# Mutating a minibinder against formyl-CoA transferase

The target is formyl-CoA transferase from Mycobacteriales.

Target sequence: MTGISGAVAARAQQVADAFARMTGVAVDARVLLTGRAALLGMCPQGCISAGGATHLFPSRKGTWCALTLSRPDDVAAVPALVQADTVDADPWPVVETWAAATEAHAITERARLLGLPAAVLGETVPAAPRITRMWPRGTGRPLTGLLVADLSSMWAGPLCGQLLRQAGATVVKVESHARPDGTRNGPQVFFDWMNHGKLSYVADFGEPSALGALLDVADVVIESSRPTALVRRGLGPDVVASREGRVWVRITGHGTTGEHADWVAFGDDAAVSGGLVKNHHGTPSFAGDAIADPLTGLHAAHAVAESLTRGGGDLIEFAMSAVAATYADLATTGADIATVEPASAPAGPALGADNGAVTRLIAGSRPC

Starting binder sequence: SDSENYKIIEKIFKEFKEKNKDLKKFTKEEIKKKKDEFIKDNPELKEIVKDGKFKKYFFWLFYAIERRVDD

Modelled complex:
Amino acid sequence: MTGISGAVAARAQQVADAFARMTGVAVDARVLLTGRAALLGMCPQGCISAGGATHLFPSRKGTWCALTLSRPDDVAAVPALVQADTVDADPWPVVETWAAATEAHAITERARLLGLPAAVLGETVPAAPRITRMWPRGTGRPLTGLLVADLSSMWAGPLCGQLLRQAGATVVKVESHARPDGTRNGPQVFFDWMNHGKLSYVADFGEPSALGALLDVADVVIESSRPTALVRRGLGPDVVASREGRVWVRITGHGTTGEHADWVAFGDDAAVSGGLVKNHHGTPSFAGDAIADPLTGLHAAHAVAESLTRGGGDLIEFAMSAVAATYADLATTGADIATVEPASAPAGPALGADNGAVTRLIAGSRPC
Amino acid sequence: SDSENYKIIEKIFKEFKEKNKDLKKFTKEEIKKKKDEFIKDNPELKEIVKDGKFKKYFFWLFYAIERRVDD
Repeated sequence: MTGISGAVAARAQQVADAFARMTGVAVDARVLLTGRAALLGMCPQGCISAGGATHLFPSRKGTWCALTLSRPDDVAAVPALVQADTVDADPWPVVETWAAATEAHAITERARLLGLPAAVLGETVPAAPRITRMWPRGTGRPLTGLLVADLSSMWAGPLCGQLLRQAGATVVKVESHARPDGTRNGPQVFFDWMNHGKLSYVADFGEPSALGALLDVADVVIESSRPTALVRRGLGPDVVASREGRVWVRITGHGTTGEHADWVAFGDDAAVSGGLVKNHHGTPSFAGDAIADPLTGLHAAHAVAESLTRGGGDLIEFAMSAVAATYADLATTGADIATVEPASAPAGPALGADNGAVTRLIAGSRPC
Repeated sequence: SDSENYKIIEKIFKEFKEKNKDLKKFTKEEIKKKKDEFIKDNPELKEIVKDGKFKKYFFWLFYAIERRVDD
């Protein structure tokens, strides 16, 4: 069972079709929404996410919350979260017992202080991405032959980059040895699906001149999450040299302003925050697998293509919880869609395999 | 009480974050130095963290900052 309603899939397909009209790339939204679950043999498990890392549970007065414990340090922080000396290897019974005695906003406030992804169900209002004119508009351009600097990791950003690659862009996946894309440590089939055909470039973010040179010539930049090594090194959109027609996409869990900018998020908890869950007689359950990620990646790719048709020059900021919120009213409309497995993908690039090629590409883009 | 002490720690930690909005510019070692200075300059916090459970809680809050400072 995918837990994805026909109405959610149909609305996502409308975005995919708009992308196809601009780029010529046919996109099956069902593949995007169900593909990871298909490749990994996963499904939503009621109040447990498809990947098992996010749980939904009630708080003291019955308001539902979610918590994601996806990283070893997240699990290790649980004694601090619940204010206990020790916690068993399985943290969830103690988390859920504590949550049942705790007010929902107190749960998420402490989780967020500890850097844990958390949500109160439905807390986020739907919103369109924020679009800011940062650079002069150029002429309208297709994606064919454009250079994309993909500084993102995980799913939403890499999916955006992969759709742009399919549309004919040269996509450079930027990582560091200290922080490679975490999906390299997961199932290879998912990394391959999201990243095959990209150029793998390892940058030393402590020596920002090389990364700065790439950003100077990139037509599109994709970044995700805050803080990023990019922001810490002063290479963000506010400080880079002006470039006519550049499009810059920033994907975060909860936006870039106020205290929400410090909140970490993954696709499952962001979906809960946006209210994009199934509801069965007052009991919420997960809709799909980290659904905010593929929805955001698709919307981001469409927004890039659309901006380029108008001459670019835009900074486009997505909050995954807000994207999920725009789908929340559709969550139970229509029969759930079937799983659709993605086509077999070639191997994605080994880390840093293309450093030489990228260096030559940057040098070839500057006057001699 | 324990509840009151946890609330005091959280309030002081929020004040630290507010006073150090540019923490993302610093290395993990520099963050640890700022943490030690902040404890030194806060007698109420210094007294509370003599108890090991509150010390552990306080250092977990700071660990959340440290793991966000990558490179």

All structures and binding effects described here are model predictions, and none is an experimental measurement.

## 1. Lys35→Arg

For the Lys35→Arg variant, the predicted binding affinity improves. Position 35 sits in the binder's second helix, where neither lysine nor arginine keeps up a contact with the target, and the swap preserves the positive charge.

Elsewhere, binder Lys14 now rests against target Glu109. An indirect effect is possible, but the contacts at position 35 don't explain the gain. This variant becomes the parent, the design on which further mutations are made.

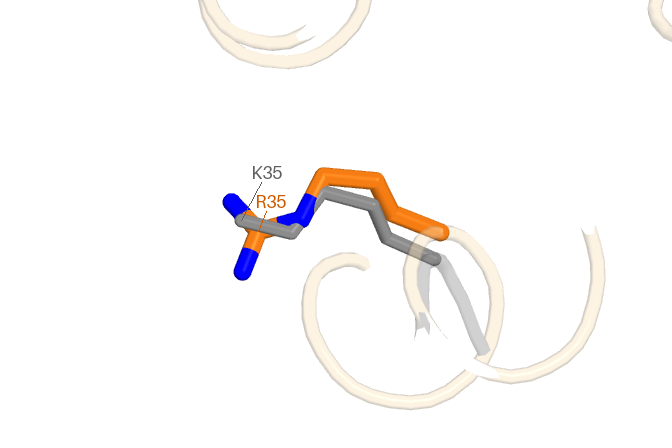
Lys35→Arg, with the old side chain in gray and the new one in orange; target residues, blue in close-ups, are too distant to be drawn here. These views use one predicted model apiece and draw its polar contacts as dashes; some don't hold up in repeat predictions, and the text doesn't count them.

## 2. Asp70→Ser

Relative to the parent, Asp70→Ser is predicted to leave complex formation unaffected. At the end of the binder's fourth helix, Asp70 forms a salt bridge with target Arg179, lies against Ala229 and makes a backbone hydrogen bond to Arg232. The smaller, neutral serine only grazes Arg179.

Giving up these interactions costs little, which suggests that the aspartate contributes little net binding energy, as is common for salt bridges exposed to water. The parent is unchanged.

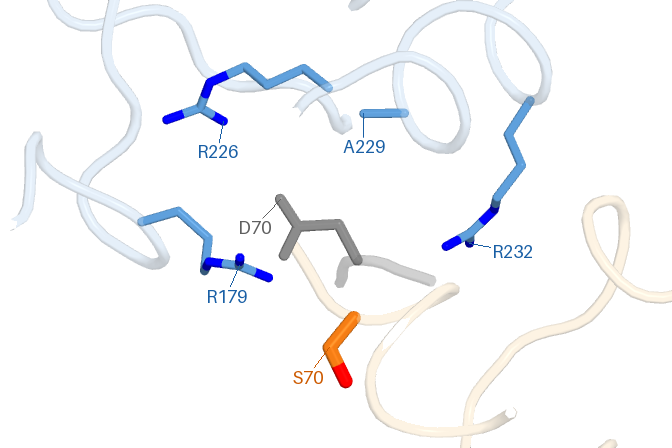
Asp70→Ser, with target Arg179, Arg226, Ala229 and Arg232.

## 3. Lys24→Tyr/Arg67→Asp

Lys24→Tyr/Arg67→Asp on the binder sends predicted binding far below the parent's. In a binder loop, Tyr24 keeps the lysine's contact with target Thr228 but loses its salt bridge to Asp262. In helix 4, Arg67 lies against target Asp73 and pairs with Asp74, despite the nearby positive charge of target Arg71. Asp67 pairs with target Arg71 and Arg179 instead.

The neighbors shift too: binder Arg68 leaves target Val264, and the backbone hydrogen bond to target Arg232 passes from binder Asp70 to Val69. The new salt bridges may be poor substitutes for those to the target's aspartates, though this variant cannot separate the two mutations. It is set aside.

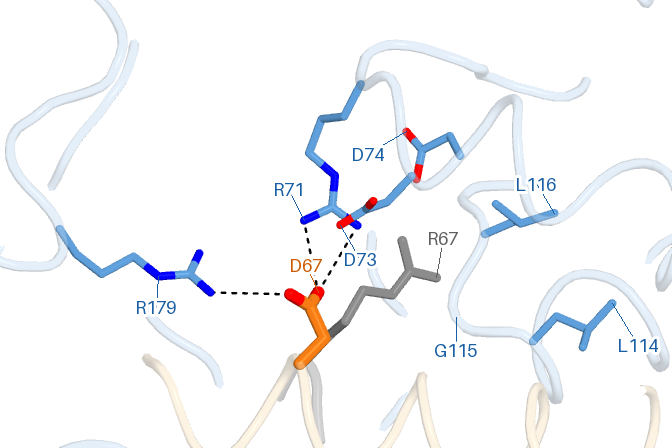
Arg67→Asp, with target residues including Arg71, Asp73, Asp74 and Arg179.

## 4. Ile12→Leu/Val69→Ile

With Ile12→Leu/Val69→Ile, the computed affinity improves. Position 12, in the binder's first helix, has no lasting target contact before or after. In helix 4, Val69 brushes target Arg179, Thr228 and Arg232, while Ile69 brushes only Arg232.

These contacts offer no clear explanation. Both swaps preserve hydrophobic character and might adjust the binder's own packing, but neither can be credited alone. Both pass into the new parent.

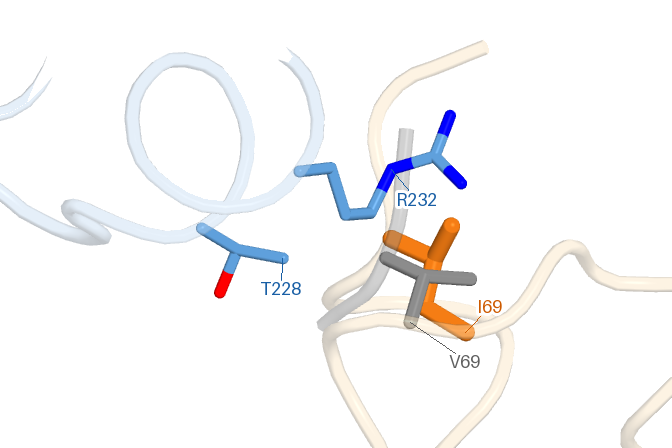
Val69→Ile, with target Thr228 and Arg232.

## 5. Leu61→Met/Ala64→Trp

Compared with the parent, Leu61→Met/Ala64→Trp is predicted to strongly disfavor complex formation. In the parent's fourth helix, Leu61 nestles against target Leu113 and Leu114, and Ala64 also meets Leu114. The mutated binder cannot be placed reliably on the target, so its contacts are unknown.

A plausible reading is that tryptophan is too bulky for a spot where alanine's methyl group already reaches the target. The more flexible methionine may also fit the leucine patch less well. The parent keeps Leu61 and Ala64.

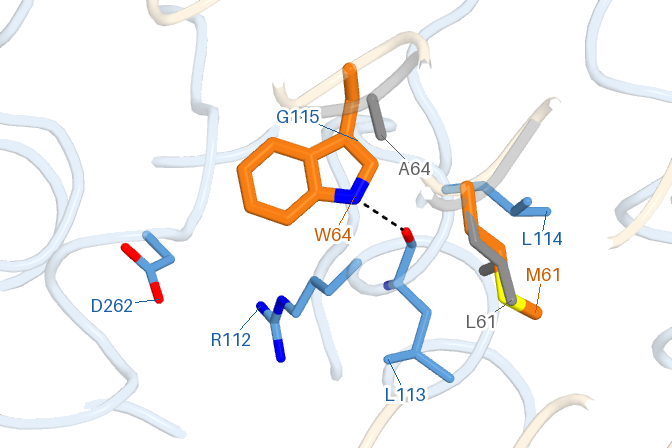
Leu61→Met/Ala64→Trp, with target Arg112, Leu113, Leu114, Gly115 and Asp262.

## 6. Tyr6→Leu/Asp71→Glu

Tyr6→Leu/Asp71→Glu leaves modelled binding flat against the parent. In helix 1, leucine leans on target Gln83 as tyrosine does, so an aromatic ring appears unnecessary for that contact.

At the binder's C-terminus, Asp71's backbone hydrogen bond to target Arg233 gives way to a salt bridge between the longer Glu71 and target Arg71. The exchange brings no evident benefit, and neither mutation is kept.

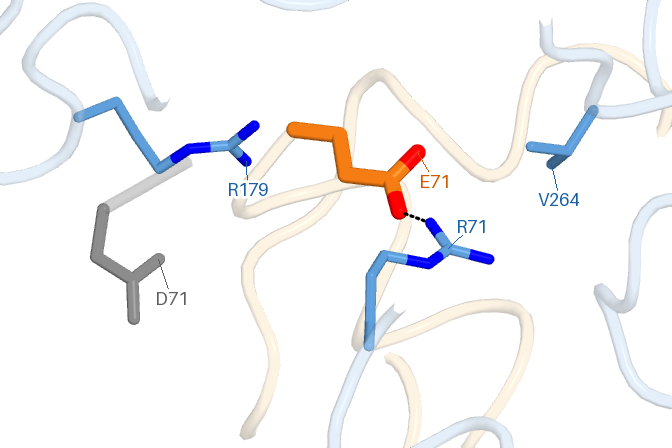
Asp71→Glu, with the old binder overlaid on the new pose beside target Arg71, Arg179 and Val264.

## 7. Tyr6→His/Phe26→Asp

For the Tyr6→His/Phe26→Asp variant, the expected affinity declines sharply. Binder His6 still meets target Gln83. In the binder's loop, Phe26 has only a glancing contact with target Arg232, and Asp26 has no stable one. Binder Arg68 also loses touch with target Val264.

These changes look small for so large a drop. Replacing a big hydrophobic ring with a charge may unsettle the loop, or histidine may be a poorer partner for Gln83. The effects can't be separated, and the parent stands.

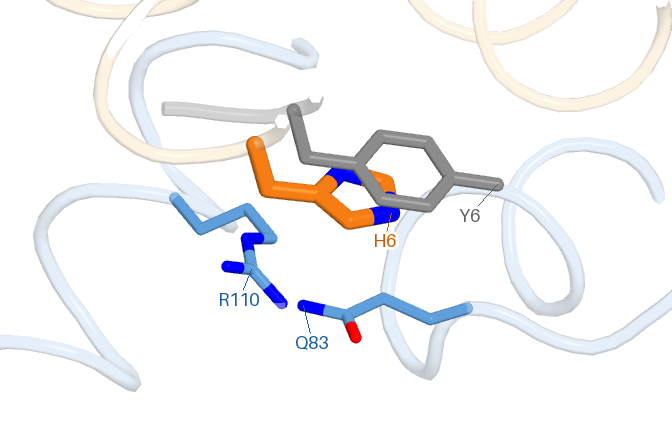
Tyr6→His, with target Gln83 and Arg110.

## 8. Lys24→Tyr/Lys25→Asn

Relative to the parent, Lys24→Tyr/Lys25→Asn is predicted to favor complex formation. Binder Lys24 touches target Thr228 and forms a salt bridge with Asp262, whereas Tyr24 lies against Arg226 and Asp262 and makes a backbone hydrogen bond to Arg232. Binder position 25 moves from target Val231 to Arg232. New backbone hydrogen bonds also link binder Arg68 to target Arg226 and binder Asp70 to target Arg179.

Removing two positive charges plausibly helps the loop settle on this arginine-rich surface, to which tyrosine offers a broad ring. Tyr24 also appears in variant 3, making Arg67→Asp the likelier cause of that loss, although the backgrounds differ. Both loop mutations carry forward.

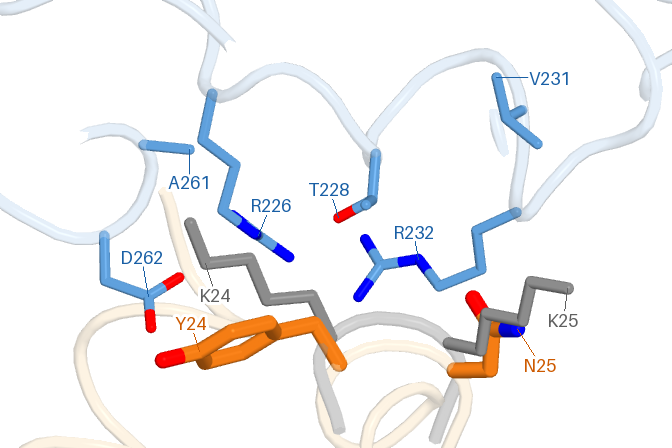
Lys24→Tyr/Lys25→Asn, with target Arg226, Thr228, Val231, Arg232, Ala261 and Asp262.

## 9. Asp70→Glu/Asp71→Glu

Asp70→Glu/Asp71→Glu on the binder keeps predicted binding level with the parent. Both aspartates make backbone hydrogen bonds to target Arg179. Glu70 retains its bond, while Glu71 switches to a salt bridge with target Arg71 and a backbone hydrogen bond to Arg226.

Chain ends tend to be mobile, so the cost of pinning this one down may cancel the benefit of the charge pair. The variant is not adopted.

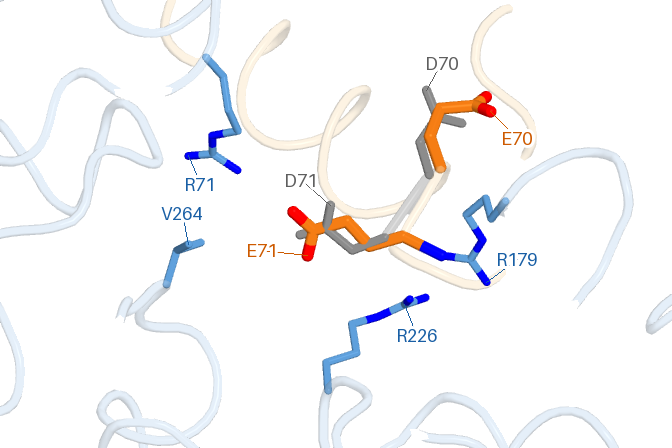
Asp70→Glu/Asp71→Glu, with target Arg71, Arg179, Arg226 and Val264.

## 10. Tyr6→Phe/Ile31→Val

For Tyr6→Phe/Ile31→Val, the computed affinity holds steady. Binder Phe6 preserves the contact with target Gln83, suggesting that tyrosine's hydroxyl is dispensable. Position 31, in binder helix 2, has no persistent target contact with either side chain. The parent stays as it is.

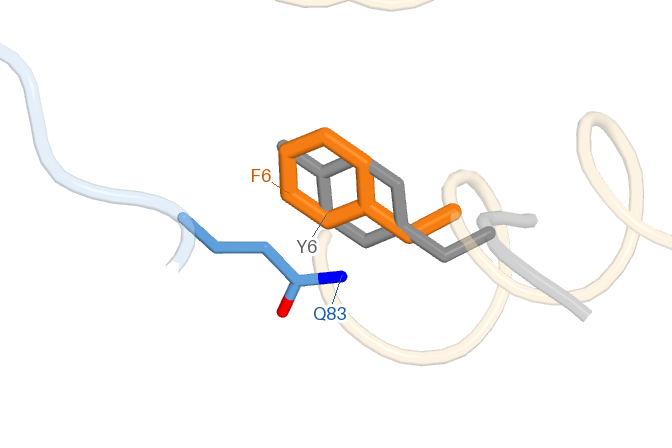
Tyr6→Phe, with target Gln83.

## 11. Glu37→Asp/Asp71→Glu

Set against the parent, Glu37→Asp/Asp71→Glu seems to leave modelled complex formation unaffected. Neither acid at position 37, in binder helix 2, engages the target. Glu71 again trades the backbone hydrogen bond to target Arg179 for one to Arg226, which it also rests against, and pairs with target Arg71.

That salt bridge has now appeared alongside several different mutations without a predicted gain. Neither change is retained.

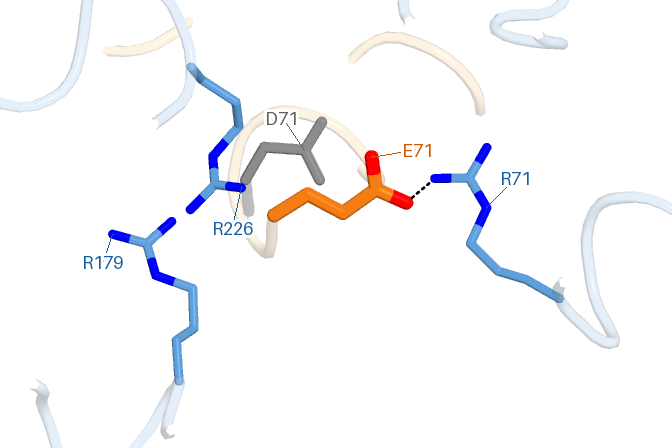
Asp71→Glu, with target Arg71, Arg179 and Arg226.

## 12. Asp70→Glu

Asp70→Glu alone leaves predicted binding flat versus the parent. Either residue makes a backbone hydrogen bond to target Arg179, an interaction that need not depend on side-chain length. Binder Tyr24 slips away from target Arg226 at no evident cost. The parent keeps Asp70.

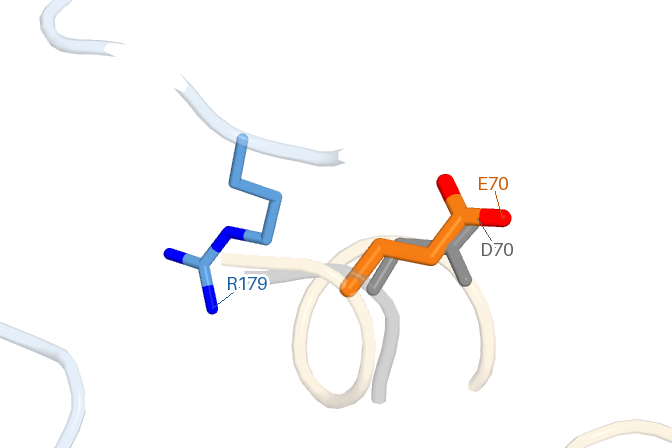
Asp70→Glu, with target Arg179.

## 13. Glu18→Phe/Asp70→Gln

For the Glu18→Phe/Asp70→Gln variant, the expected affinity is about unchanged. Position 18, in binder helix 1, stays out of steady contact. Gln70 lies along target Arg179 and Arg226 in place of the backbone hydrogen bond to Arg179.

Binder Lys14 loses its packing against target Glu109, and binder Tyr24 loses its contacts with target Arg226 and Arg232. Either these interactions matter little or the new ones compensate. The parent is retained.

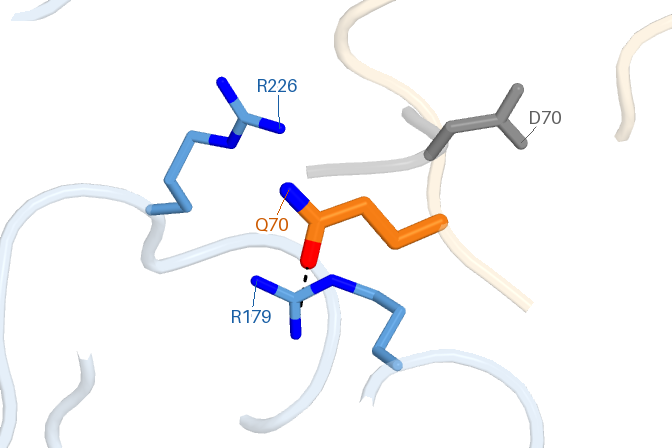
Asp70→Gln, with target Arg179 and Arg226.

## 14. Asn5→Lys

Relative to the parent, Asn5→Lys is predicted to make little difference to complex formation. Neither side chain at this position in binder helix 1 holds a target contact, so the added charge presumably finds no partner. The mutation is not kept.

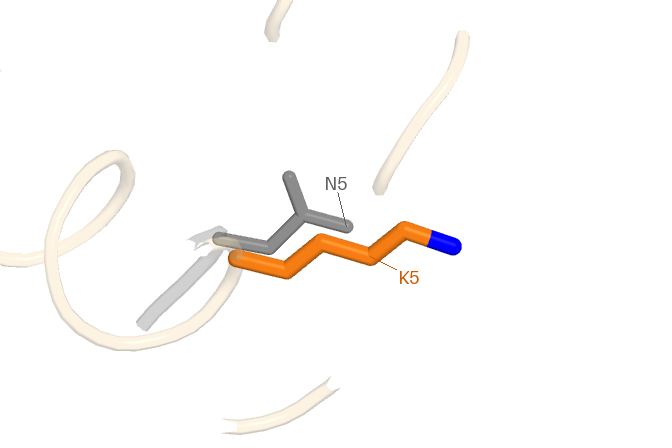
Asn5→Lys, with no target residue near enough to be drawn.

## What the target wants from a binder

The best design overall is variant 8, which carries Ile12→Leu/Lys24→Tyr/Lys25→Asn/Lys35→Arg/Val69→Ile. It is predicted to bind far better than the starting design, and its interface is modelled with confidence.

Final binder sequence: SDSENYKIIEKLFKEFKEKNKDLYNFTKEEIKKKRDEFIKDNPELKEIVKDGKFKKYFFWLFYAIERRIDD

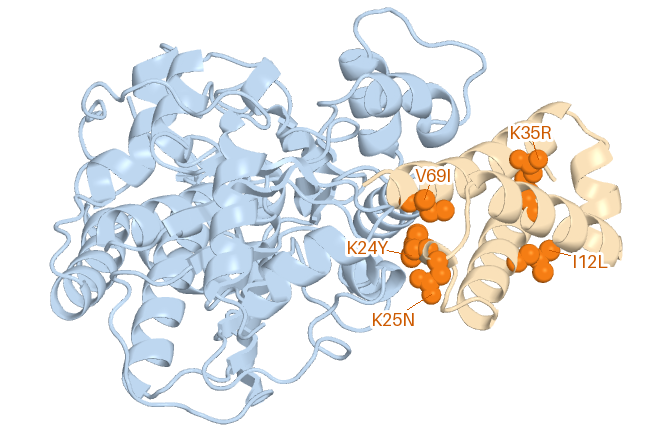
The final complex, with the target in pale blue, the binder in pale orange and the side chains that differ from the start as orange spheres.

The predictions favor a hydrophobic core on binder helices 1 and 4. Binder Phe13, Leu61 and Ala64 cover the target's Leu113 and Leu114 patch, while the aromatic Tyr57 and Trp60 lie over the region around target Ala80. Matching charges surround this core: binder Glu10 pairs with target Arg110, Lys14 with Glu109, Lys17 with Asp262, and Arg67 with Asp73 and Asp74. Of these binder positions, only 61, 64 and 67 are varied, so the others' roles rest on the modelled structure alone.

Beside target Arg226 and Arg232, the predictions prefer the binder's neutral Tyr24 and Asn25 to a pair of lysines. They also favor Arg35 and the Leu12/Ile69 combination, for reasons the contacts leave open. Binder position 6 accepts tyrosine, phenylalanine or leucine, position 70 accepts acidic or neutral polar residues, and a salt bridge from position 71 adds no clear benefit.

The predictions argue against bulk at binder position 64 together with methionine at 61, charge reversal at 67, and aspartate at 26 together with histidine at 6. Each warning comes from a double mutant, so the cautious choice is to keep Leu61, a small residue at 64, a positive one at 67 and hydrophobic side chains at 6 and 26.